The target is a DUF1700 domain-containing protein from Pediococcus acidilactici, possibly a single domain of it.

Target sequence: MHEYIDELKSHLTELTAEEQLDVINFYTEYLADAGIETYAAAVDKLGTPVQLARKVLADYSIKASQTMDDTCAQT

Starting nanobody (VHH, 120 residues): QVQLQESGGGLVQAGGSLRLSCAASGSILFVKSRGWYRQAPGKQRELLASISSDGSTNYADSVKDRFTISRDNAKNTVYLQINSLKPEDTAVYYCNSVRSGTPGARLTYWGQGTQVTVSS

The two are predicted to dock like this:
């Protein structure tokens, strides 16, 4: 499990450290809540770390405008 | 790590009103919706109202003319105004927060609930 998350983090270097932490904490919690304990099961659910990172970065690229999420309604 | 805390419940006479609050702590990233539910003894938990990240609201038909959901993003708090209370509204009221991330990962967080008791 740590292997999956560590690999995911390694592909998020374009994000700020705060953004990386938010992403990592979310998917760590999701996998634990879903009872997913193996690398293979995580890949089955979320895709490979590279694939997941690409999707996450695409979402952040859409939000790369200066809008703060507290009142975000445009994305 | 999102924690939710409900407040504002209590004992109230029929016809009265209460304003329930649900303060959230932790990251607001990936929040898809916040909602209010209730559960009376021996019954299933039922959805009362929800508010989406874009501000859209949704209400159960049974309460839509009496209950109003709202939010204060600066305080990371959602509210449920509950008016014209009836004894059948007696229940534990829960708030939730749904976080959603690609490719469809979801996390749902629940508060511990606040008791609303409506006397006749």
């Amino acid at each position: 499990m740590h292997e999956y998350i560590d690999e995911l983090k390694s592909h998020l270097t374009e994000l700020t450290a705060e953004e990386q932490l938010d992403v990592i904490n979310f998917y760590t919690e999701y996998l634990a809540d879903a009872g997913i304990e193996t690398y293979a099961a995580a890949v089955d659910k979320l895709g490979t770390p590279v694939q997941l990172a690409r999707k996450v970065l695409a979402d952040y690229s859409i939000k790369a405008s200066q809008t703060m999420d507290d009142t975000c309604a445009q994305t | 790590q999102v924690q939710l805390q409900e407040s504002g419940g209590g004992l109230v006479q029929a016809g009265g009103s209460l304003r329930l609050s649900c303060a959230a702590s932790g990251s607001i990233l990936f929040v898809k919706s916040r909602g209010w539910y209730r559960q009376a003894p021996g019954k299933q938990r039922e959805l009362l109202a929800s508010i989406s990240s874009d501000g859209s609201t949704n209400y159960a038909d049974s309460v839509k003319d009496r209950f109003t959901i709202s939010r204060d993003n600066a305080k990371n708090t959602v509210y449920l105004q509950i008016n014209s209370l009836k004894p059948e509204d007696t229940a534990v009221y829960y708030c939730n927060s749904v976080r959603s991330g690609t490719p469809g990962a979801r996390l749902t967080y629940w508060g511990q609930g606040t008791q609303v008791t409506v006397s006749s």

The structures and binding effects described here are predictions drawn from modelled interfaces, and none has been measured. Numbering runs sequentially along each chain and follows no antibody scheme.

The starting binder lies against the target's helices, mostly through CDR3. Its R99, A105 and L107 surround target F26, T102 and P103 reach toward target K55, V56 and L46, and Y109 meets target E29. From CDR1, L29 and F30 cover target D22, V23 and F26, while the backbone of framework Q1 hydrogen-bonds to target E29. Each mutant is made from, and compared with, the best design so far, called the parent.

## Mutant 1: R99→S

Binder R99, in CDR3, rests against target F26. The predicted effect of R99→S is reduced target engagement. The mutant has no reliable pose, but serine is probably too short to cover the ring as arginine does.

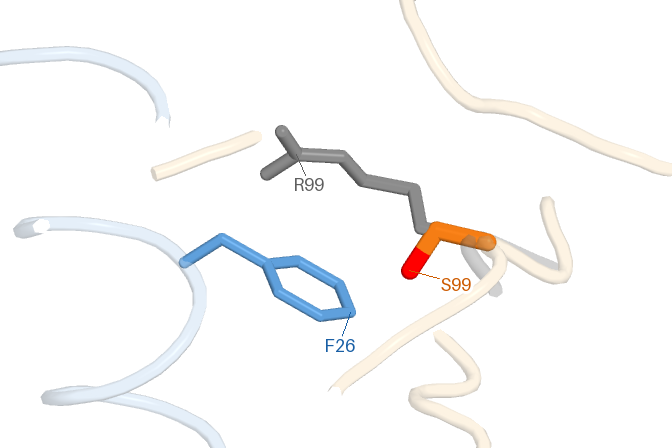
R99→S overlaid on the parent's pose near target F26, with the old side chain gray, the new one orange and target residues blue. Throughout, dashed lines are the polar contacts of just the one model drawn; the text counts only contacts that most of the models share.

## Mutant 2: T102→N

Binder T102, in CDR3, contacts target K55 and V56 and hydrogen-bonds through its backbone to target Y27. The T102→N mutant will presumably bind on par with the parent. Asparagine keeps Y27 and K55, gives up V56 and adds a hydrogen bond to target D59, so a polar gain may offset a nonpolar loss.

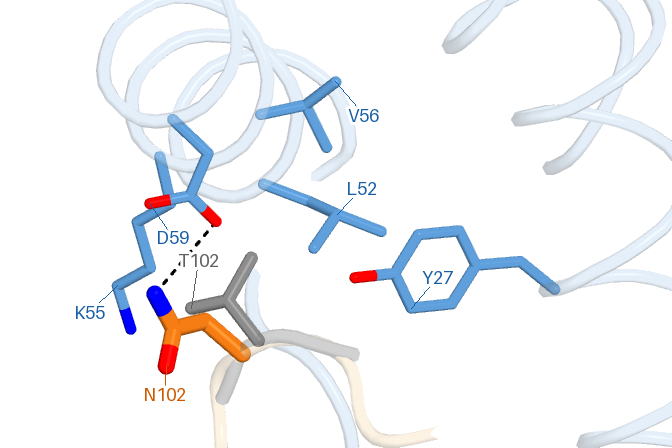
T102→N with target Y27, K55, V56 and D59.

## Mutant 3: D54→L

Binder D54, in CDR2, has no lasting contact with the target. Introduced into the parent, D54→L produces no net change in predicted binding. The pose is uncertain, though a position outside the interface would plausibly tolerate either side chain.

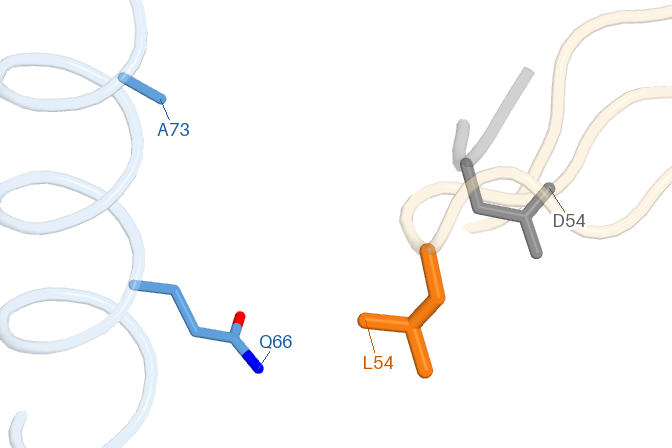
D54→L with target Q66 and A73.

## Mutant 4: P103→Y

Binder P103, in CDR3, sits against target L46. Carrying P103→Y, the binder is expected to be impaired in binding. No dependable pose emerges; the large ring may not fit where the compact proline does.

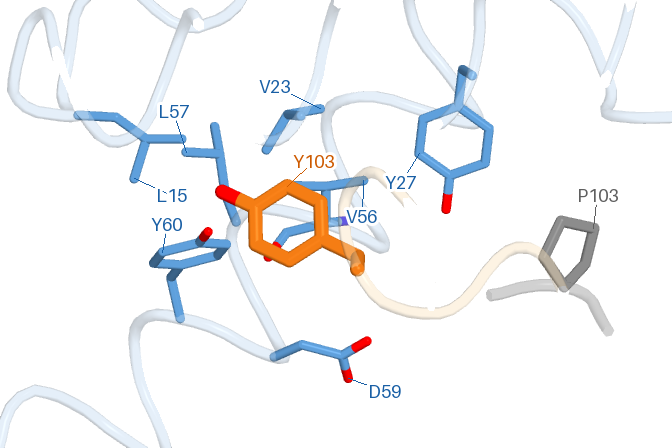
P103→Y overlaid on the parent's pose, with target V23, Y27, V56 and Y60 among the residues drawn.

## Mutant 5: S27→R + T102→E + Y109→V

Binder S27, in CDR1, grazes target D22. T102 meets target Y27, K55 and V56, and Y109 both lies against and hydrogen-bonds to target E29. Together the substitutions leave the modelled hold on the target about as it was. Without a settled pose, three neutral changes cannot be told from gains and losses that cancel.

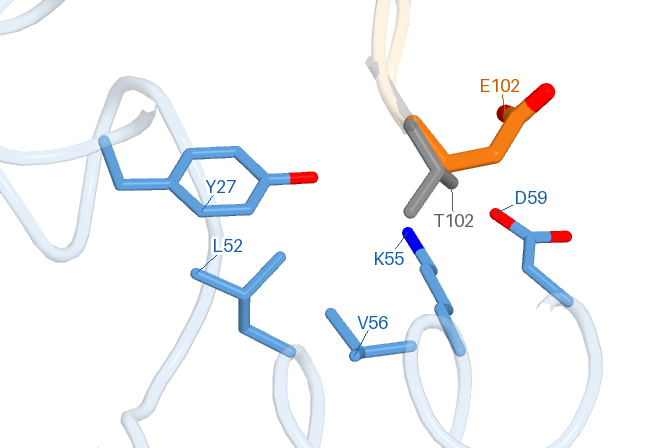
T102→E with target Y27, K55, V56 and D59.

## Mutant 6: R99→T

Threonine, short and branched, replaces the binder arginine lying on target F26. Set against the parent, this mutant's predicted binding is judged worse. Its pose is unresolved, but the agreement with serine suggests that position 99 needs arginine's reach, its charge, or both.

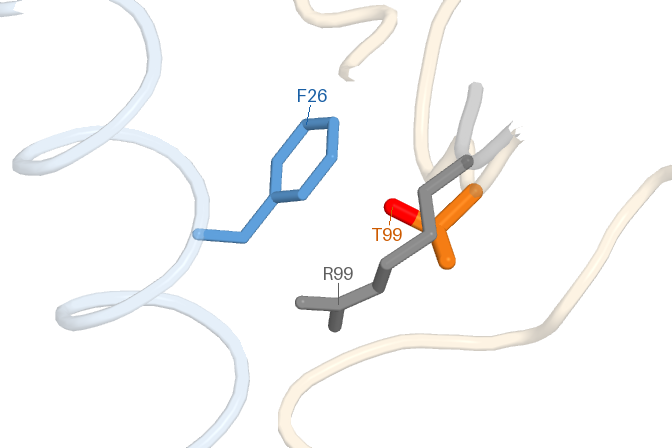
R99→T overlaid on the parent's pose beside target F26.

## Mutant 7: S27→D

Binder S27 sits at the edge of target D22. The computed effect of S27→D is weaker engagement. There is no trustworthy pose to inspect, although repulsion between neighboring carboxylates is a likely cause.

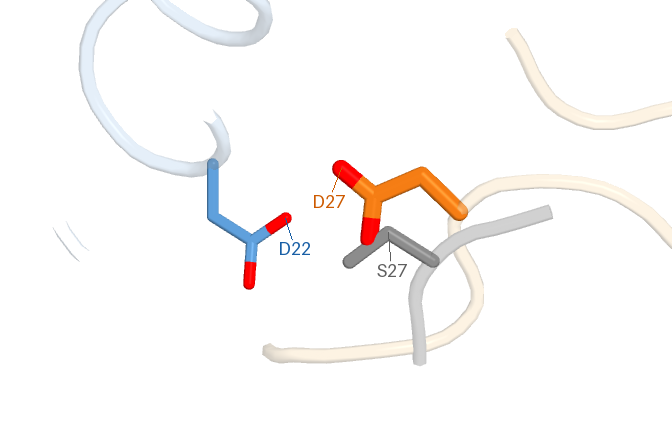
S27→D overlaid on the parent's pose beside target D22.

## Mutant 8: P103→G

Glycine removes the binder proline ring that meets target L46. The mutant is expected to bind about as well as the parent. G103 only brushes target K45 and L46. Binder A105 gains contact with target Y27 while T102 loses target V56, so the more flexible loop seems to trade one contact for another.

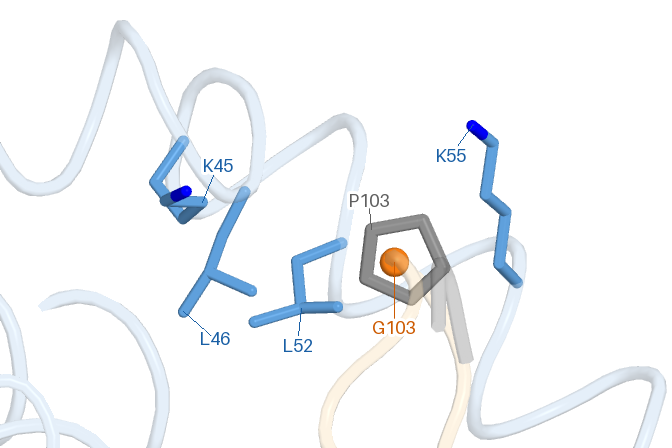
P103→G with target K45, L46, L52 and K55.

## Mutant 9: L29→I + T102→A

Binder L29, in CDR1, leans on target D22, and T102 engages target Y27, K55 and V56. Introduced together, the substitutions produce a predicted gain in binding, and this mutant becomes the parent.

I29 keeps D22, adds a backbone hydrogen bond to it and reaches target V23 and Y60. A102 loses V56 but retains K55 and the backbone bond to Y27, which needs no threonine side chain. The wider CDR1 contact may explain the gain, but neither substitution is tested alone.

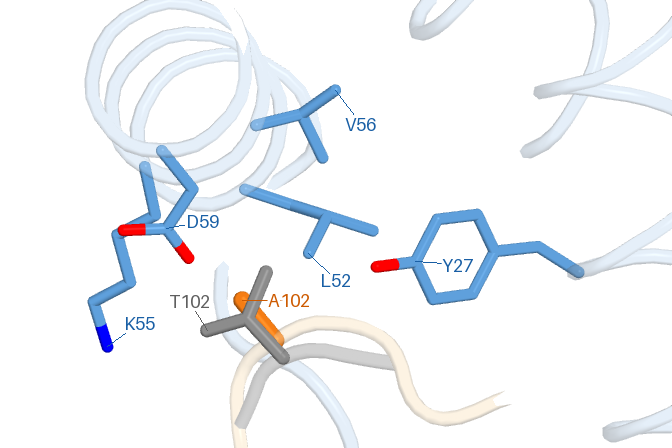
T102→A with target Y27, K55, V56 and D59.

## Mutant 10: S27→Y + R99→Y

Binder S27 still skims target D22, while R99 now forms a salt bridge with D22 as well as covering target F26. With both tyrosines, the binder is predicted to be impaired. Y27 of the binder settles against D22 and Y99 keeps F26, but the salt bridge is gone. Ring packing may be a poor exchange for that charge pair, though the two effects cannot be separated.

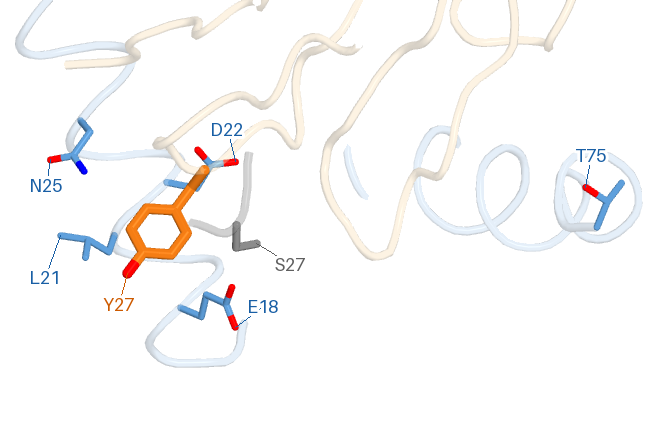
S27→Y with target E18, L21, D22 and N25.

## Mutant 11: F30→L

In this parent, binder F30 in CDR1 nestles against target F26, Y27 and V56. F30→L leaves the predicted hold looser. Leucine loses all three and only grazes target K63, and a new hydrogen bond from binder S27 to target D22 does not compensate. This largely aromatic patch seems to suit a broad, flat ring.

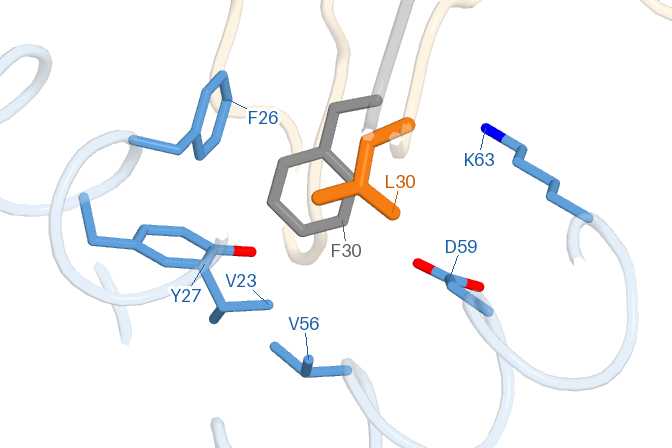
F30→L with target F26, Y27, V56 and K63.

## Mutant 12: G101→R

Binder G101, in CDR3, makes only glancing contact with target F26 and Y27. Compared with the parent, G101→R is judged better in modelled binding and is carried forward.

R101 forms a salt bridge with target D22, lies along V23, F26 and Y27, and hydrogen-bonds to Y60. The pose shifts: binder F30 leaves F26 and Y27 and gains target D59, and binder S27 hydrogen-bonds to D22. Arginine probably suits this site because its long stem covers nonpolar surface while its charged tip reaches polar partners.

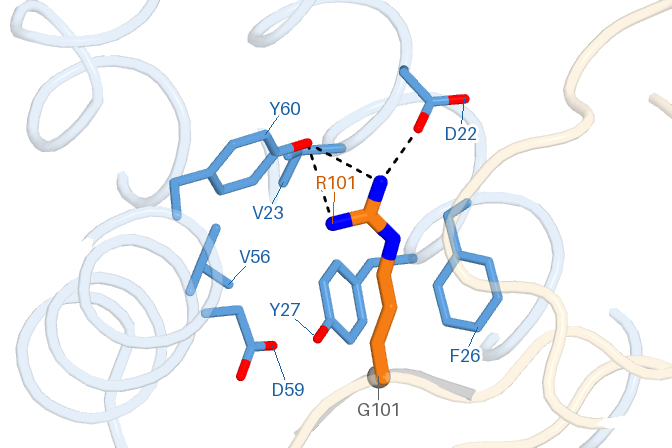
G101→R with target D22, V23, F26, Y27 and Y60.

## Mutant 13: P103→G

Binder P103 still rests on target L46, now in a parent containing I29, R101 and A102. The predicted effect of P103→G here is improved engagement, and the glycine is kept.

G103 lightly touches target K45, L46 and L52. Binder A105 again gains target Y27, this time with no contact lost elsewhere. Backbone freedom may help the loop settle around R101. The same substitution was neutral earlier, so its value appears to depend on its neighbors.

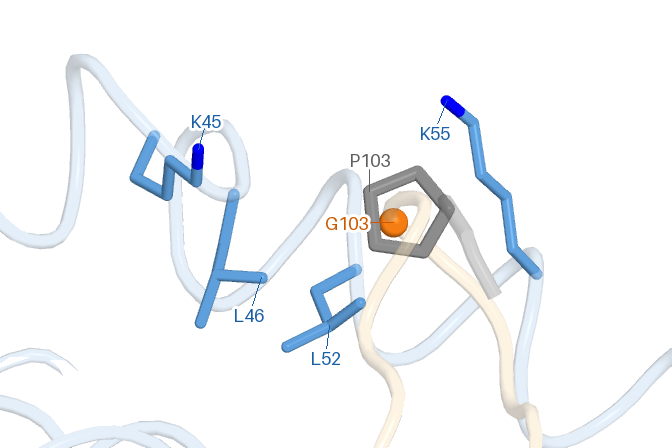
P103→G with target K45, L46, L52 and K55.

## Mutant 14: F30→H + R101→K + G103→S

Binder F30 now lies against target D59, Y60 and K63. R101 spans target D22, V23, F26, Y27 and Y60, and G103 skirts target K45, L46 and L52. The triple mutant will presumably bind far more weakly than the parent.

No firm pose is found. Lysine keeps the charge but lacks arginine's flat, multiply hydrogen-bonding tip, histidine is more polar than phenylalanine, and serine restricts the backbone more than glycine. Any of these could contribute.

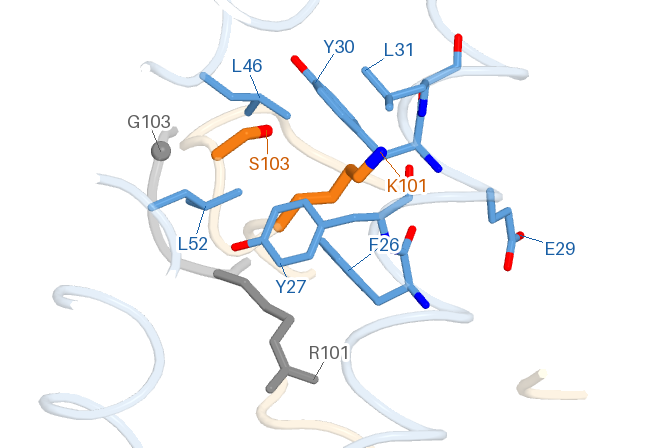
R101→K and G103→S overlaid on the parent's pose near target F26, Y27, L46 and L52.

## Mutant 15: G104→E + L107→G

In CDR3, binder G104 just reaches target Y30, while L107 covers target F26, E29, Y30 and D33. Introducing the pair produces a large predicted loss in binding. The pose is undetermined. Removing leucine probably uncovers the aromatic surface, and glutamate may crowd the loop or add an unwelcome charge near an acidic helix.

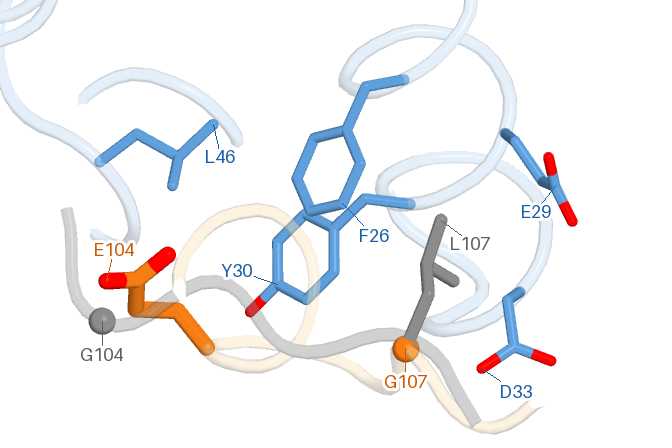
G104→E and L107→G overlaid on the parent's pose near target F26, E29, Y30 and D33.

## Mutant 16: I29→L + R101→F + A102→L

Binder I29 now contacts target Y60 and K63, R101 links target D22 to the aromatic residues, and A102 meets target Y27, K55 and V56. Carrying all three substitutions, the binder is severely impaired in computed binding.

F101 keeps F26 and Y27 but loses V23, Y60 and the salt bridge. L102 moves its packing and backbone bond to target D59, L29 only brushes K63, and binder Y109 stops packing against target E29. Added hydrophobic bulk seems unable to replace the polar anchoring, although the blame cannot be divided.

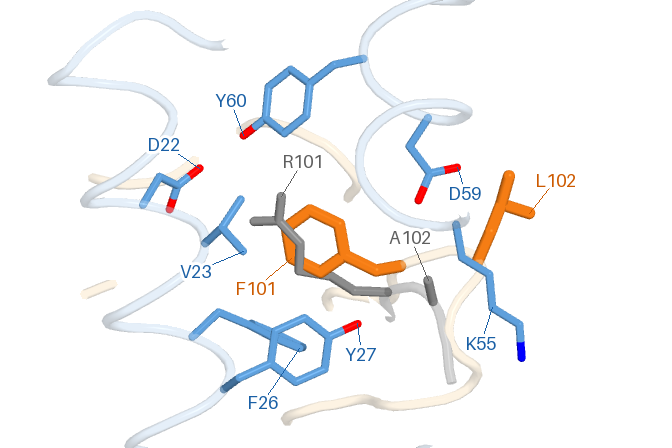
R101→F and A102→L with target D22, F26, Y27, D59 and Y60.

## Mutant 17: S27→F

Binder S27 hydrogen-bonds to target D22 in this parent. S27→F leaves the expected hold much looser. The mutant cannot be placed with confidence, but phenylalanine has no hydroxyl to offer D22, and its bulk may disturb the salt bridges there.

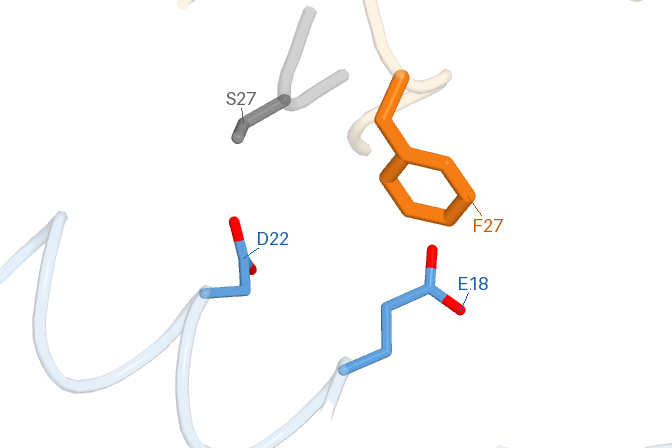
S27→F overlaid on the parent's pose near target E18 and D22.

## Mutant 18: A102→S + L107→A

Binder A102 touches target K55 and V56 and bonds through its backbone to target Y27; L107 lies across target F26, E29, Y30 and D33. Against the parent, the mutant's predicted binding is judged far worse.

No clear pose results. Position 102 tolerated polar residues in an earlier parent, whereas both mutants that shorten L107 fare very poorly. That points to the leucine, without isolating it.

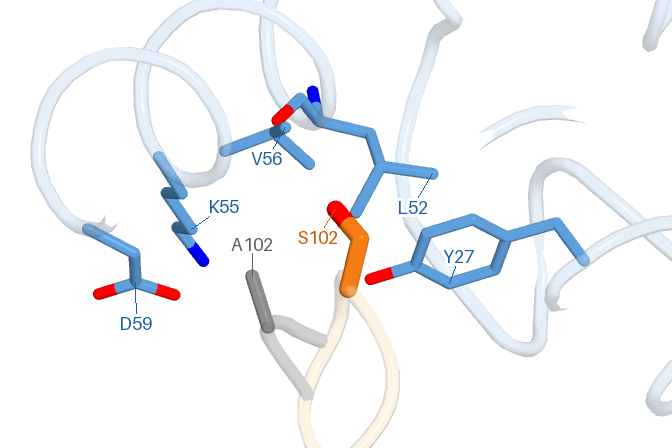
A102→S overlaid on the parent's pose near target Y27, K55 and V56.

## Mutant 19: I28→R + R106→E + Y109→F

Binder I28, in CDR1, has no persistent target contact. In CDR3, R106 grazes target F26 and Y30, and Y109 packs against and hydrogen-bonds to target E29. The predicted effect of the three substitutions is improved engagement, and all are kept.

R28 still makes no steady contact and E106 remains peripheral. F109 loses the hydrogen bond and hardly reaches E29, while binder L107 loses target D33. These contacts do not explain the gain.

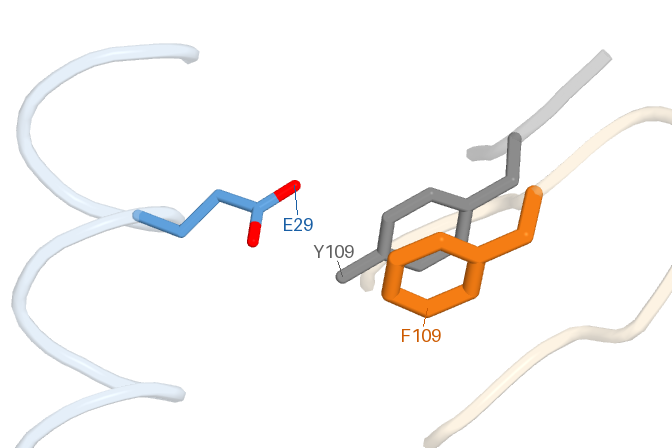
Y109→F beside target E29.

## The best design

Mutant 19 is the best overall, with a confidently modelled interface and predicted binding far better than the start. It carries I28→R + L29→I + G101→R + T102→A + P103→G + R106→E + Y109→F.

Final sequence: QVQLQESGGGLVQAGGSLRLSCAASGSRIFVKSRGWYRQAPGKQRELLASISSDGSTNYADSVKDRFTISRDNAKNTVYLQINSLKPEDTAVYYCNSVRSRAGGAELTFWGQGTQVTVSS

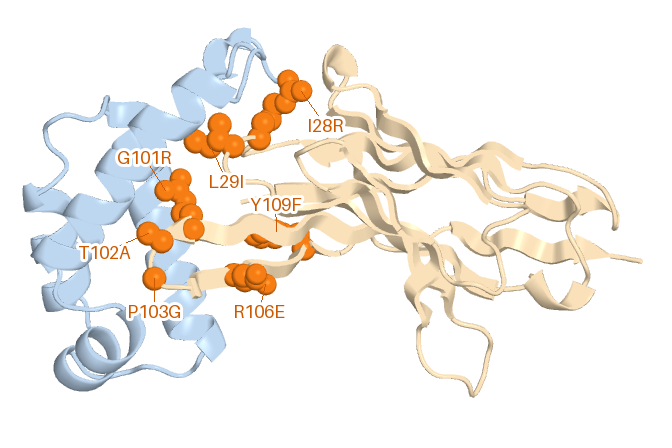
The final complex, with the target pale blue, the binder pale orange and side chains that differ from the start as orange spheres.

## What this target wants

The predictions favor a binder that covers target F26, Y27 and Y30 while pairing with the nearby acid D22. Arginines at binder positions 99 and 101 do both jobs, each packing on F26 and forming a salt bridge with D22, and R101 also bonds to target Y60. Binder S27 adds a hydrogen bond to D22. A105 and L107 cover the rings from the rest of CDR3, with leucine's bulk apparently important.

In CDR1, the predictions favor phenylalanine at 30, with I29 beside it against target Y60. Position 102 bonds to target Y27 through its backbone, so alanine suffices, and glycine is preferred at 103 once I29, R101 and A102 are present. Binder Q1 hydrogen-bonds to target E29, while the equivalent bond from position 109 appears dispensable.

The changes to avoid, by these predictions, are short side chains at 99, an acidic or aromatic residue at 27, leucine at 30 and tyrosine at 103. Replacing R101 or shortening L107 also looks costly, although that evidence comes only from combined substitutions.